# Mutating a minibinder against 7,8-dihydroneopterin aldolase

The target is 7,8-dihydroneopterin aldolase from Thermoclostridium stercorarium.

Target sequence: MLKIKLNNMQFYGYHGVLPEEKKLGQIFQVDVVVYISEECIKNDNLENTVNYVEIYNIVKNEIENQRYNLIEFLAERIAEKIHSFYSKPITRIIVRIRKPSAPINGILDYAEVEVDKNYG

Starting binder: MEEERERGVEKLDPEEAEEVLKLLIRQFMSKMRIILEQLKGDPERVEREISRAIRIFIIRLEPFLKRVER

In silico complex, binder last:
């Protein structure tokens, strides 16, 4: 089983339920892990595998051009869009979204959600 | 060609701009208070958290300024 990881992609967005989040926006940090069937790597052929540039662009578009209330829903949408684009070779997708600027009355590095979807 | 990075954020009239700026300043000051109160006696952590809070403030200030720019 092959894994492809895009770690700590960073984009500015306006997701969240709080007025501060909707009005000020914040940086979102995203990880994506894609699991690919080993059958898809029998050939040196891009059409049988996953292009991580396309995954990056899907994530960028969802963070920058959409506005959701819940980042767990945002993570679900990202996983769904990636799987729709690469439905055949992908067997599992993990999406992590971090809010390093989360408006919490306390000291922490970030709030994070993780979605783990199995397709195979 | 227009800057794509400015798309998706609407311009603010003066009253809206004041409200958003007040919110931005309030969030920053709240974080400063928490850092100084909760990390008292740990100067290295205080320095790190203040530096981080300043960076977050600047990151948020940039898109705000574009929304008030004519």
């Amino acid at each position: 089983m092959l894994k492809i990881k895009l770690n700590n992609m960073q984009f500015y967005g306006y997701h969240g339920v709080l007025p501060e989040e909707k009005k000020l926006g914040q940086i979102f940090q995203v990880d994506v892990v894609v699991y690919i069937s080993e059958e898809c790597i029998k050939n040196d052929n891009l059409e049988n595998t996953v292009n991580y540039v396309e995954i990056y662009n899907i994530v960028k578009n969802e963070i920058e051009n959409q506005r959701y209330n819940l980042i767990e829903f945002l993570a679900e949408r990202i996983a769904e869009k990636i799987h729709s684009f690469y439905s055949k070779p992908i067997t599992r997708i993990i999406v992590r979204i971090r809010k390093p600027s989360a408006p919490i009355n306390g000291i922490l590095d970030y709030a994070e959600v993780e979605v783990d979807k199995n397709y195979g | 060609m227009e800057e794509e990075r400015e798309r998706g954020v609407e311009k603010l009239d003066p009253e809206e701009a004041e409200e958003v700026l007040k919110l931005l300043i309030r969030q920053f000051m709240s974080k400063m208070r928490i850092i100084l109160e909760q990390l008292k006696g740990d100067p290295e952590r205080v320095e790190r958290e203040i530096s981080r809070a300043i960076r977050i403030f600047i990151i948020r200030l940039e898109p705000f300024l574009k929304r008030v720019e004519r």

All structures and binding effects here, however plausible, are computed rather than measured.

## Trial 1: R to K at position 52

R52, on the binder's second helix, hydrogen bonds to the backbone of target P100, L108 and D109 and rests against D109. With lysine there, predicted binding is about the same, and the starting design remains the reference, the best so far. K52 keeps the bonds to P100 and D109, so another long, positive hydrogen-bond donor seems adequate.

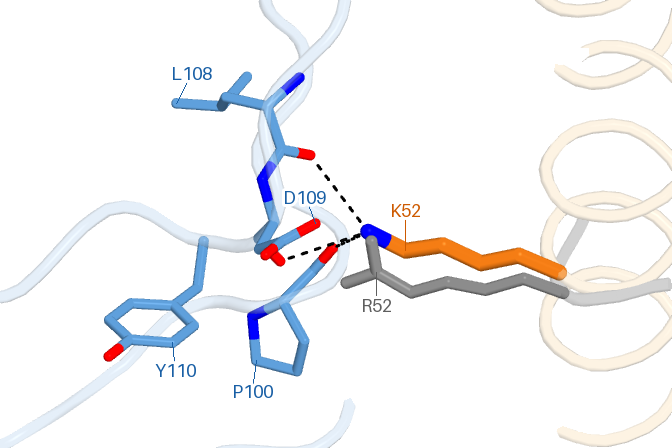
R to K at position 52 near target P100, L108, D109 and Y110, with the old side chain gray, the new one orange and the target's residues blue. In every panel, a dashed line is a polar contact in that particular model; some don't hold up in repeat predictions, and the text doesn't count them.

## Trial 2: P to H at position 63

Farther along that helix, P63 lies against target Y12. The histidine mutant is a far better predicted binder and becomes the reference. H63 touches the same tyrosine, and binder R52 loses its bond to target L108, so the contacts alone don't explain the gain. Plausibly a flat, polar ring suits Y12, and removing proline may also ease the helix.

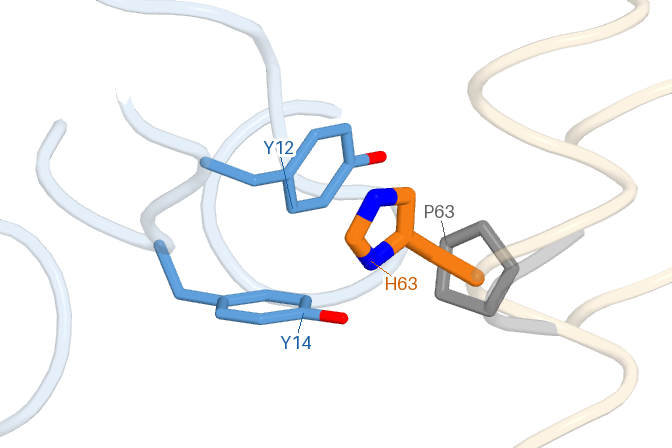
P to H at position 63, with target Y12 and Y14.

## Trial 3: R to Y at position 52

Binder R52 now bonds to the backbone of target P100 and D109. Tyrosine in its place makes a poorer predicted binder and is dropped. Y52 only grazes P100 and S101, and binder K31, E49 and I56 lose contacts too, although R60 gains one with target Y12. A rigid, neutral ring probably cannot reach the backbone as a flexible cation does.

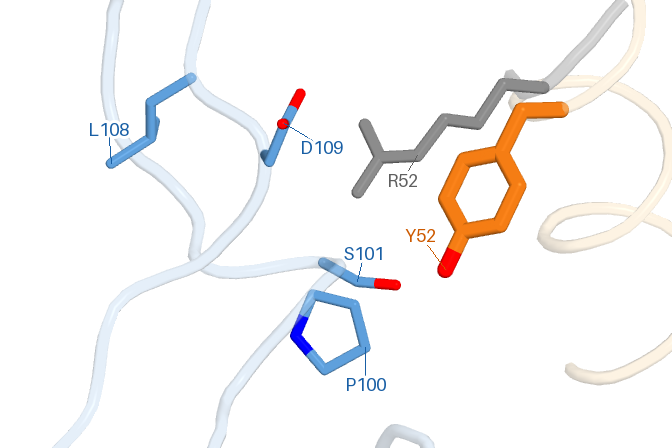
R to Y at position 52, with target P100, S101, L108 and D109.

## Trial 4: L to N at position 24

L24, on the binder's first helix, meets the target's own L24. Asparagine is neither a better nor a poorer predicted binder, so the reference stands. N24 keeps the contact, while binder R52 gains a salt bridge to target D109. This spot apparently does not demand a hydrophobic side chain.

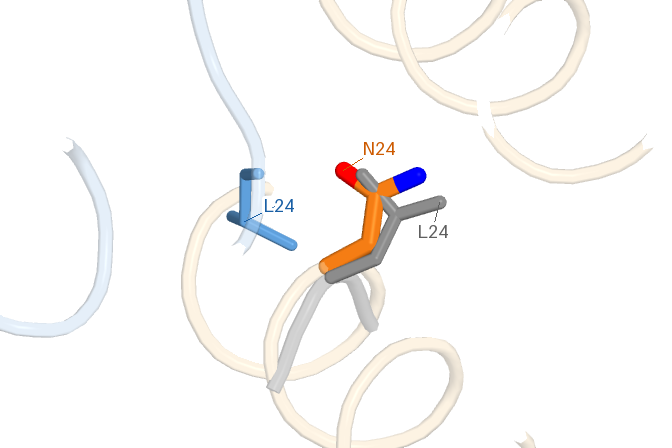
L to N at position 24, facing target L24.

## Trial 5: R to W at position 5

R5 sits in the binder's N-terminal loop with no lasting target contact. Predicted binding hardly moves with tryptophan, and the mutation is left behind. Even this large ring finds no stable partner.

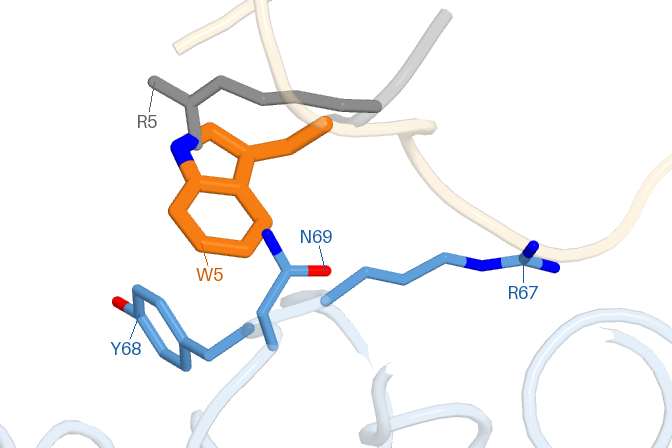
R to W at position 5, with target R67, Y68 and N69.

## Trial 6: I to K at position 35 and R to K at position 52

I35, on the first helix, just brushes target I107, while R52 bonds to the backbone of target P100 and D109. The double mutant is a poorer predicted binder and is discarded. K35 leans on I107, K52 bonds only to D109, and binder K31 and E49 lose their hold on target G106 and I107. Since K52 was tolerated in the starting design, a charge beside hydrophobic I107 is suspect, but K35 is not tested alone.

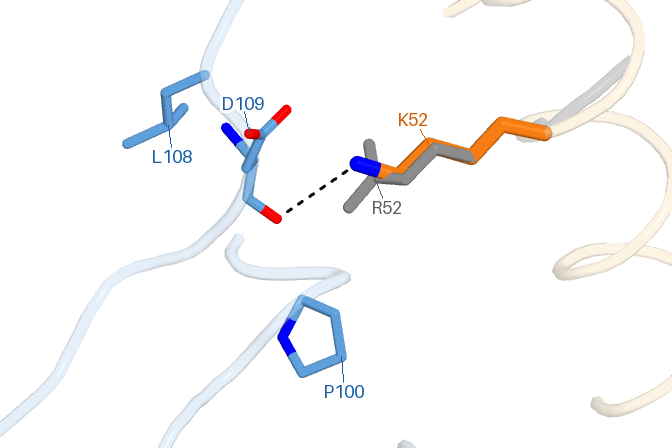
R to K at position 52, with target P100, L108 and D109.

## Trial 7: Q to V at position 27

Q27, on the first helix, lies against target E20 and L24. Valine gives a better predicted binder, which takes over as the reference. V27 has the same partners, so the likely difference is fit: a compact, nonpolar group may sit more comfortably than an amide against the leucine and the glutamate's aliphatic stem.

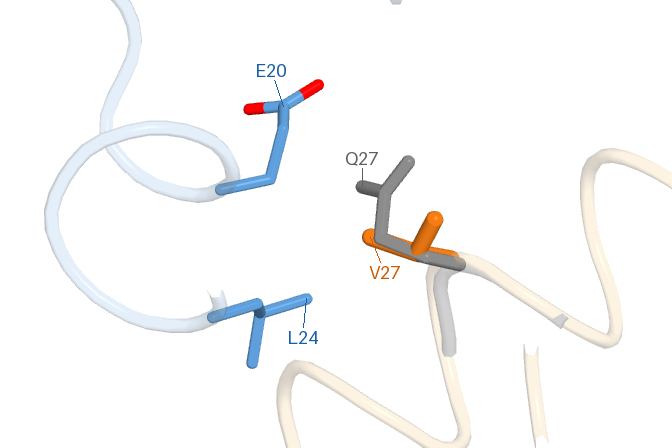
Q to V at position 27, with target E20 and L24.

## Trial 8: R to A at position 7

R7, in the N-terminal loop, has no persistent partner on the target. The alanine mutant is an equally good predicted binder and is not kept. A7 also stays clear of the target. Binder R67 comes near the like-charged target R67, at no evident cost.

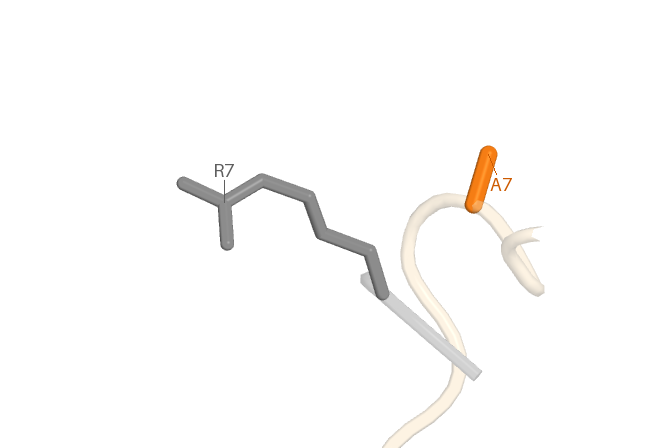
R to A at position 7, with the old binder overlaid on the new pose and no target residue near enough to draw.

## Trial 9: R to L at position 52

In the reference, R52 still bonds to the backbone of target P100 and D109. Leucine yields a poorer predicted binder, so arginine stays. L52 loses steady contact altogether, presumably because it is shorter and has no side-chain donor to offer.

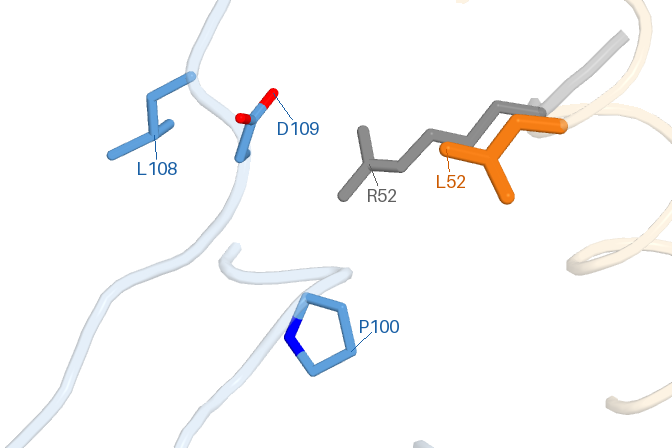
R to L at position 52, with target P100, L108 and D109.

## Trial 10: L to M at position 39 and H to V at position 63

Binder L39, on the first helix, touches target I107, and H63 touches target Y12. Together the mutations make a poorer predicted binder, and neither is retained. Both new residues keep those partners, which leaves the drop unexplained. Losing the ring beside Y12 is a reasonable guess, though methionine may contribute.

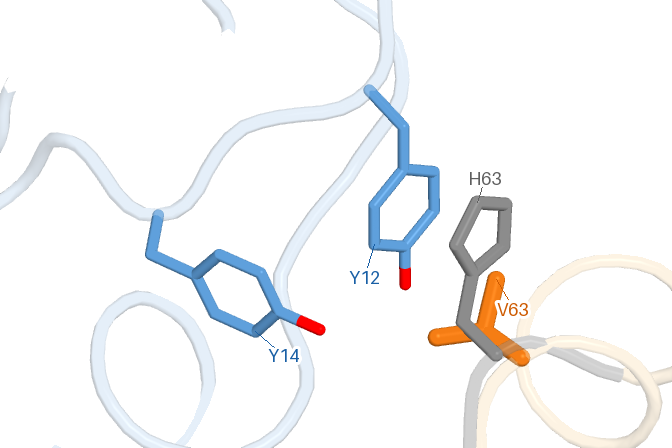
H to V at position 63, with target Y12 and Y14.

## Trial 11: G to A at position 8

G8, another residue of the binder's loop, makes no regular target contact. Alanine leaves predicted binding essentially level, and the reference is unchanged. The added methyl engages nothing, and the binder's and target's R67 again draw close without apparent penalty.

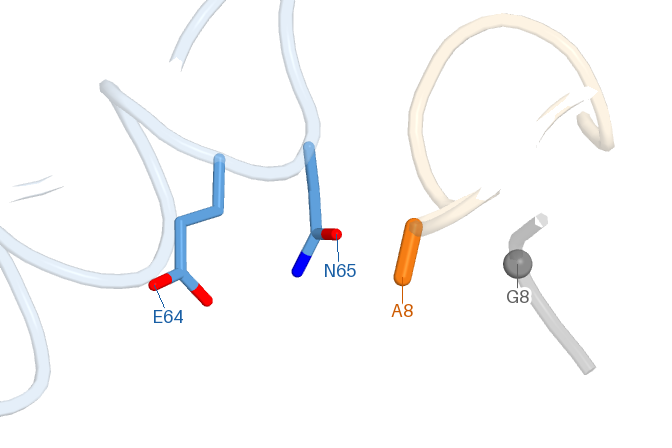
G to A at position 8, with target E64 and N65.

## Trial 12: K to R at position 31

K31, on the first helix, hydrogen bonds to the backbone of target G106. Arginine makes a comparable predicted binder, so lysine stays. R31 reaches the backbone of I104 as well, while binder L23 loses touch with target E20. Either long cation seems able to serve this loop.

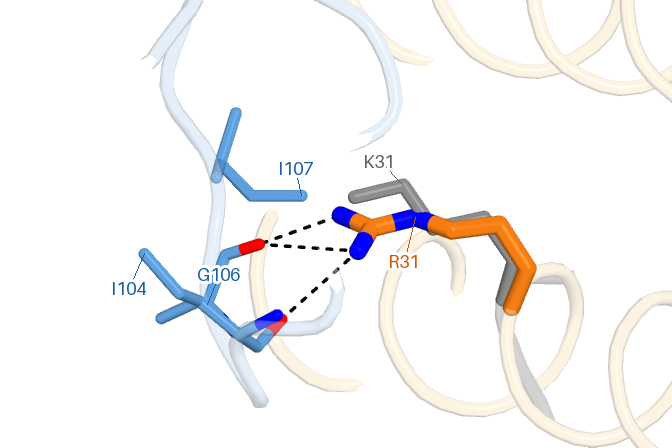
K to R at position 31, with target I104, G106 and I107.

## Trial 13: I to S at position 34 and L to V at position 39

I34, on the first helix, lies across target N105, G106 and I107, and L39 also meets I107. The result is a poorer predicted binder, which is set aside. V39 still reaches I107, but S34 only skims N105 and G106. Lost hydrophobic coverage is the likely cause, though the two mutations cannot be separated.

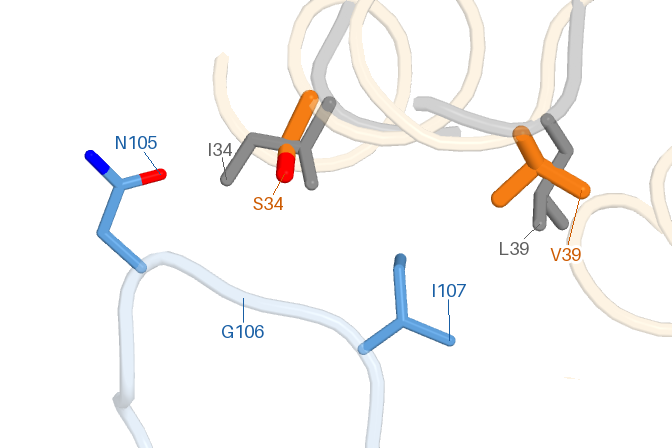
I to S at position 34 and L to V at position 39, with target N105, G106 and I107.

## Trial 14: V to A at position 9 and I to Y at position 56

V9, in the binder's loop, has no settled contact, and I56, on the second helix, touches target S101. This pair gives a better predicted binder and becomes the reference. A9 now meets target Y14, and Y56 covers both P100 and S101. Binder K31 gains a bond to the backbone of target I104, and R60 bonds to the backbone and side chain of S101. Aromatic rings often sit well on proline, but either mutation could be responsible.

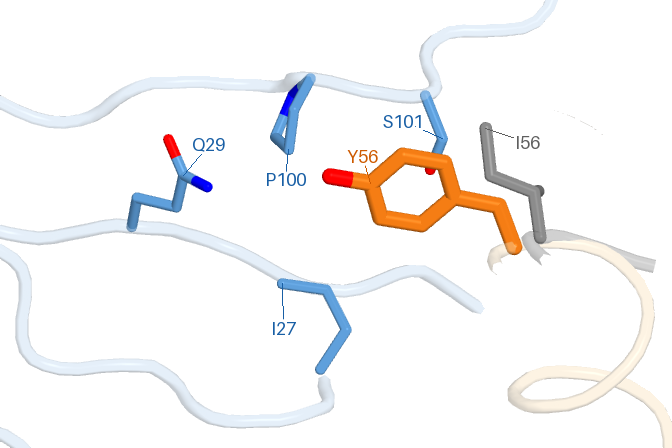
I to Y at position 56, with target I27, Q29, P100 and S101.

## Trial 15: E to L at position 2

E2, near the binder's N-terminus, stays off the target. With leucine the design is a similar predicted binder and is not carried forward. L2 makes no lasting contact either, so the lost charge probably matters little.

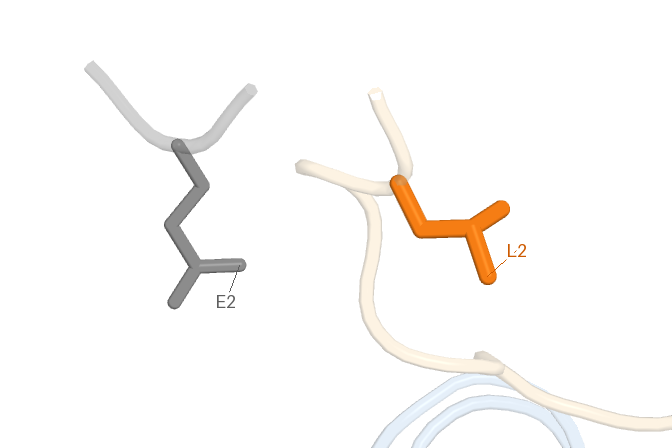
E to L at position 2, with the old binder overlaid on the new pose and no target residue near enough to draw.

## Trial 16: R to Y at position 5 and H to L at position 63

Binder R5 has no stable contact, while H63 rests on target Y12. A far poorer predicted binder results, and the reference holds. Y5 remains free and L63 still touches Y12. Binder Y56 takes over target I27 from I59, K31 loses its bond to target I104, and R52 no longer rests against target D109. Given that position 5 tolerated tryptophan, losing histidine is the likelier cause, though it is not isolated.

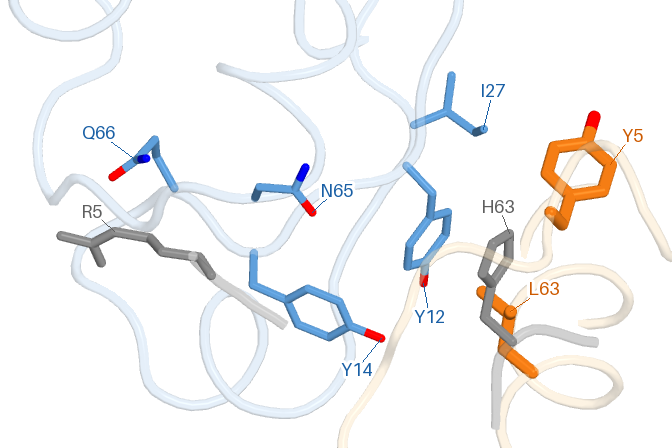
H to L at position 63 and R to Y at position 5, with target Y12, Y14, I27, N65 and Q66.

## Trial 17: R to A at position 7

In the current reference, binder R7 reaches target N65. Trimming it to alanine makes no real difference to predicted binding, and R7 remains. The N65 contact disappears while binder I35 settles against target I107, suggesting that the loop contact is dispensable.

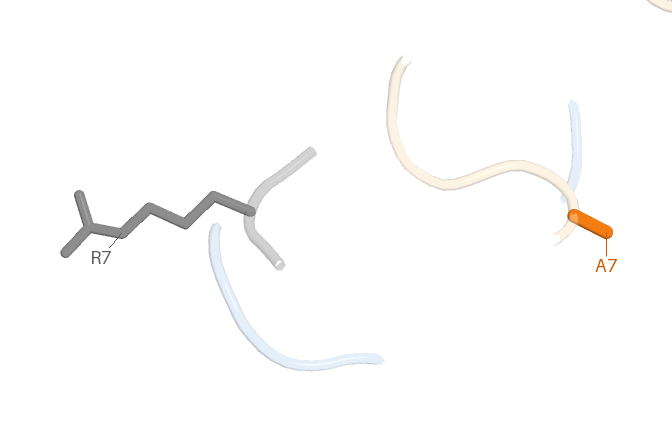
R to A at position 7, with the old binder overlaid on the new pose and no target residue near enough to draw.

## Trial 18: R to I at position 5

Binder R5 still has no consistent target partner. The isoleucine mutant matches the reference as a predicted binder and is not adopted. I5 stays unengaged, as the other residues tried here did.

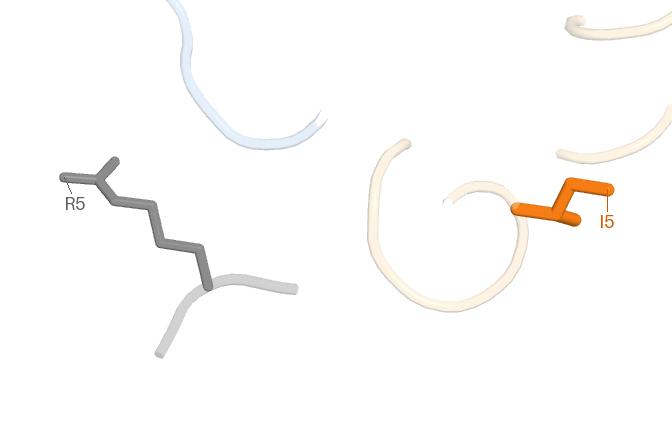
R to I at position 5, with the old binder overlaid on the new pose and no target residue near enough to draw.

## The final design

The best design comes from trial 14 and carries A9, V27, Y56 and H63. It is a far better predicted binder than the start, with a confidently modelled interface.

Final binder: MEEERERGAEKLDPEEAEEVLKLLIRVFMSKMRIILEQLKGDPERVEREISRAIRYFIIRLEHFLKRVER

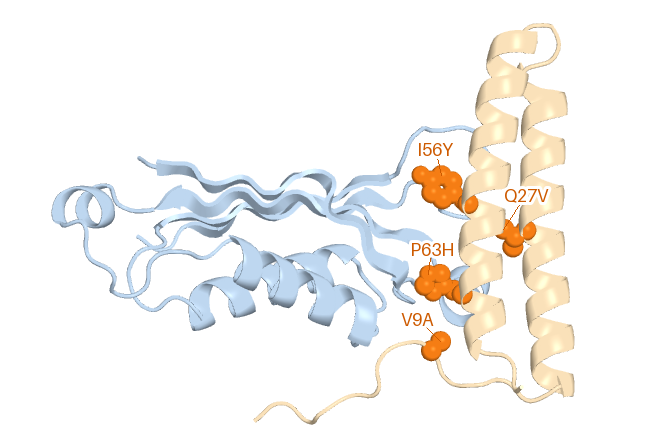
The final complex, with the target pale blue, the binder pale orange and side chains that differ from the start as orange spheres.

## What this target wants from a binder

On the second helix, the predictions favor histidine at position 63 against target Y12. Introducing it brings the only large gain, and both designs replacing it with aliphatic residues do worse, albeit alongside other mutations. Position 52 prefers a long, positive donor for the backbone of target P100 and D109, whereas leucine and tyrosine lose ground. Y56 over target P100 and S101 looks favorable, with credit possibly shared by A9. Binder I59, R60 and R67 contact the target throughout but are untested.

On the first helix, the predictions favor compact, nonpolar valine at position 27 against target E20 and L24, and accept lysine or arginine at position 31 for the backbone around G106. Hydrophobic bulk at positions 34, 35 and 39 appears to suit target I107, and paired mutations caution against shrinking it or adding charge. Binder position 24 tolerates asparagine, and mutating loop positions 2, 5, 7 or 8 alone brings no predicted benefit.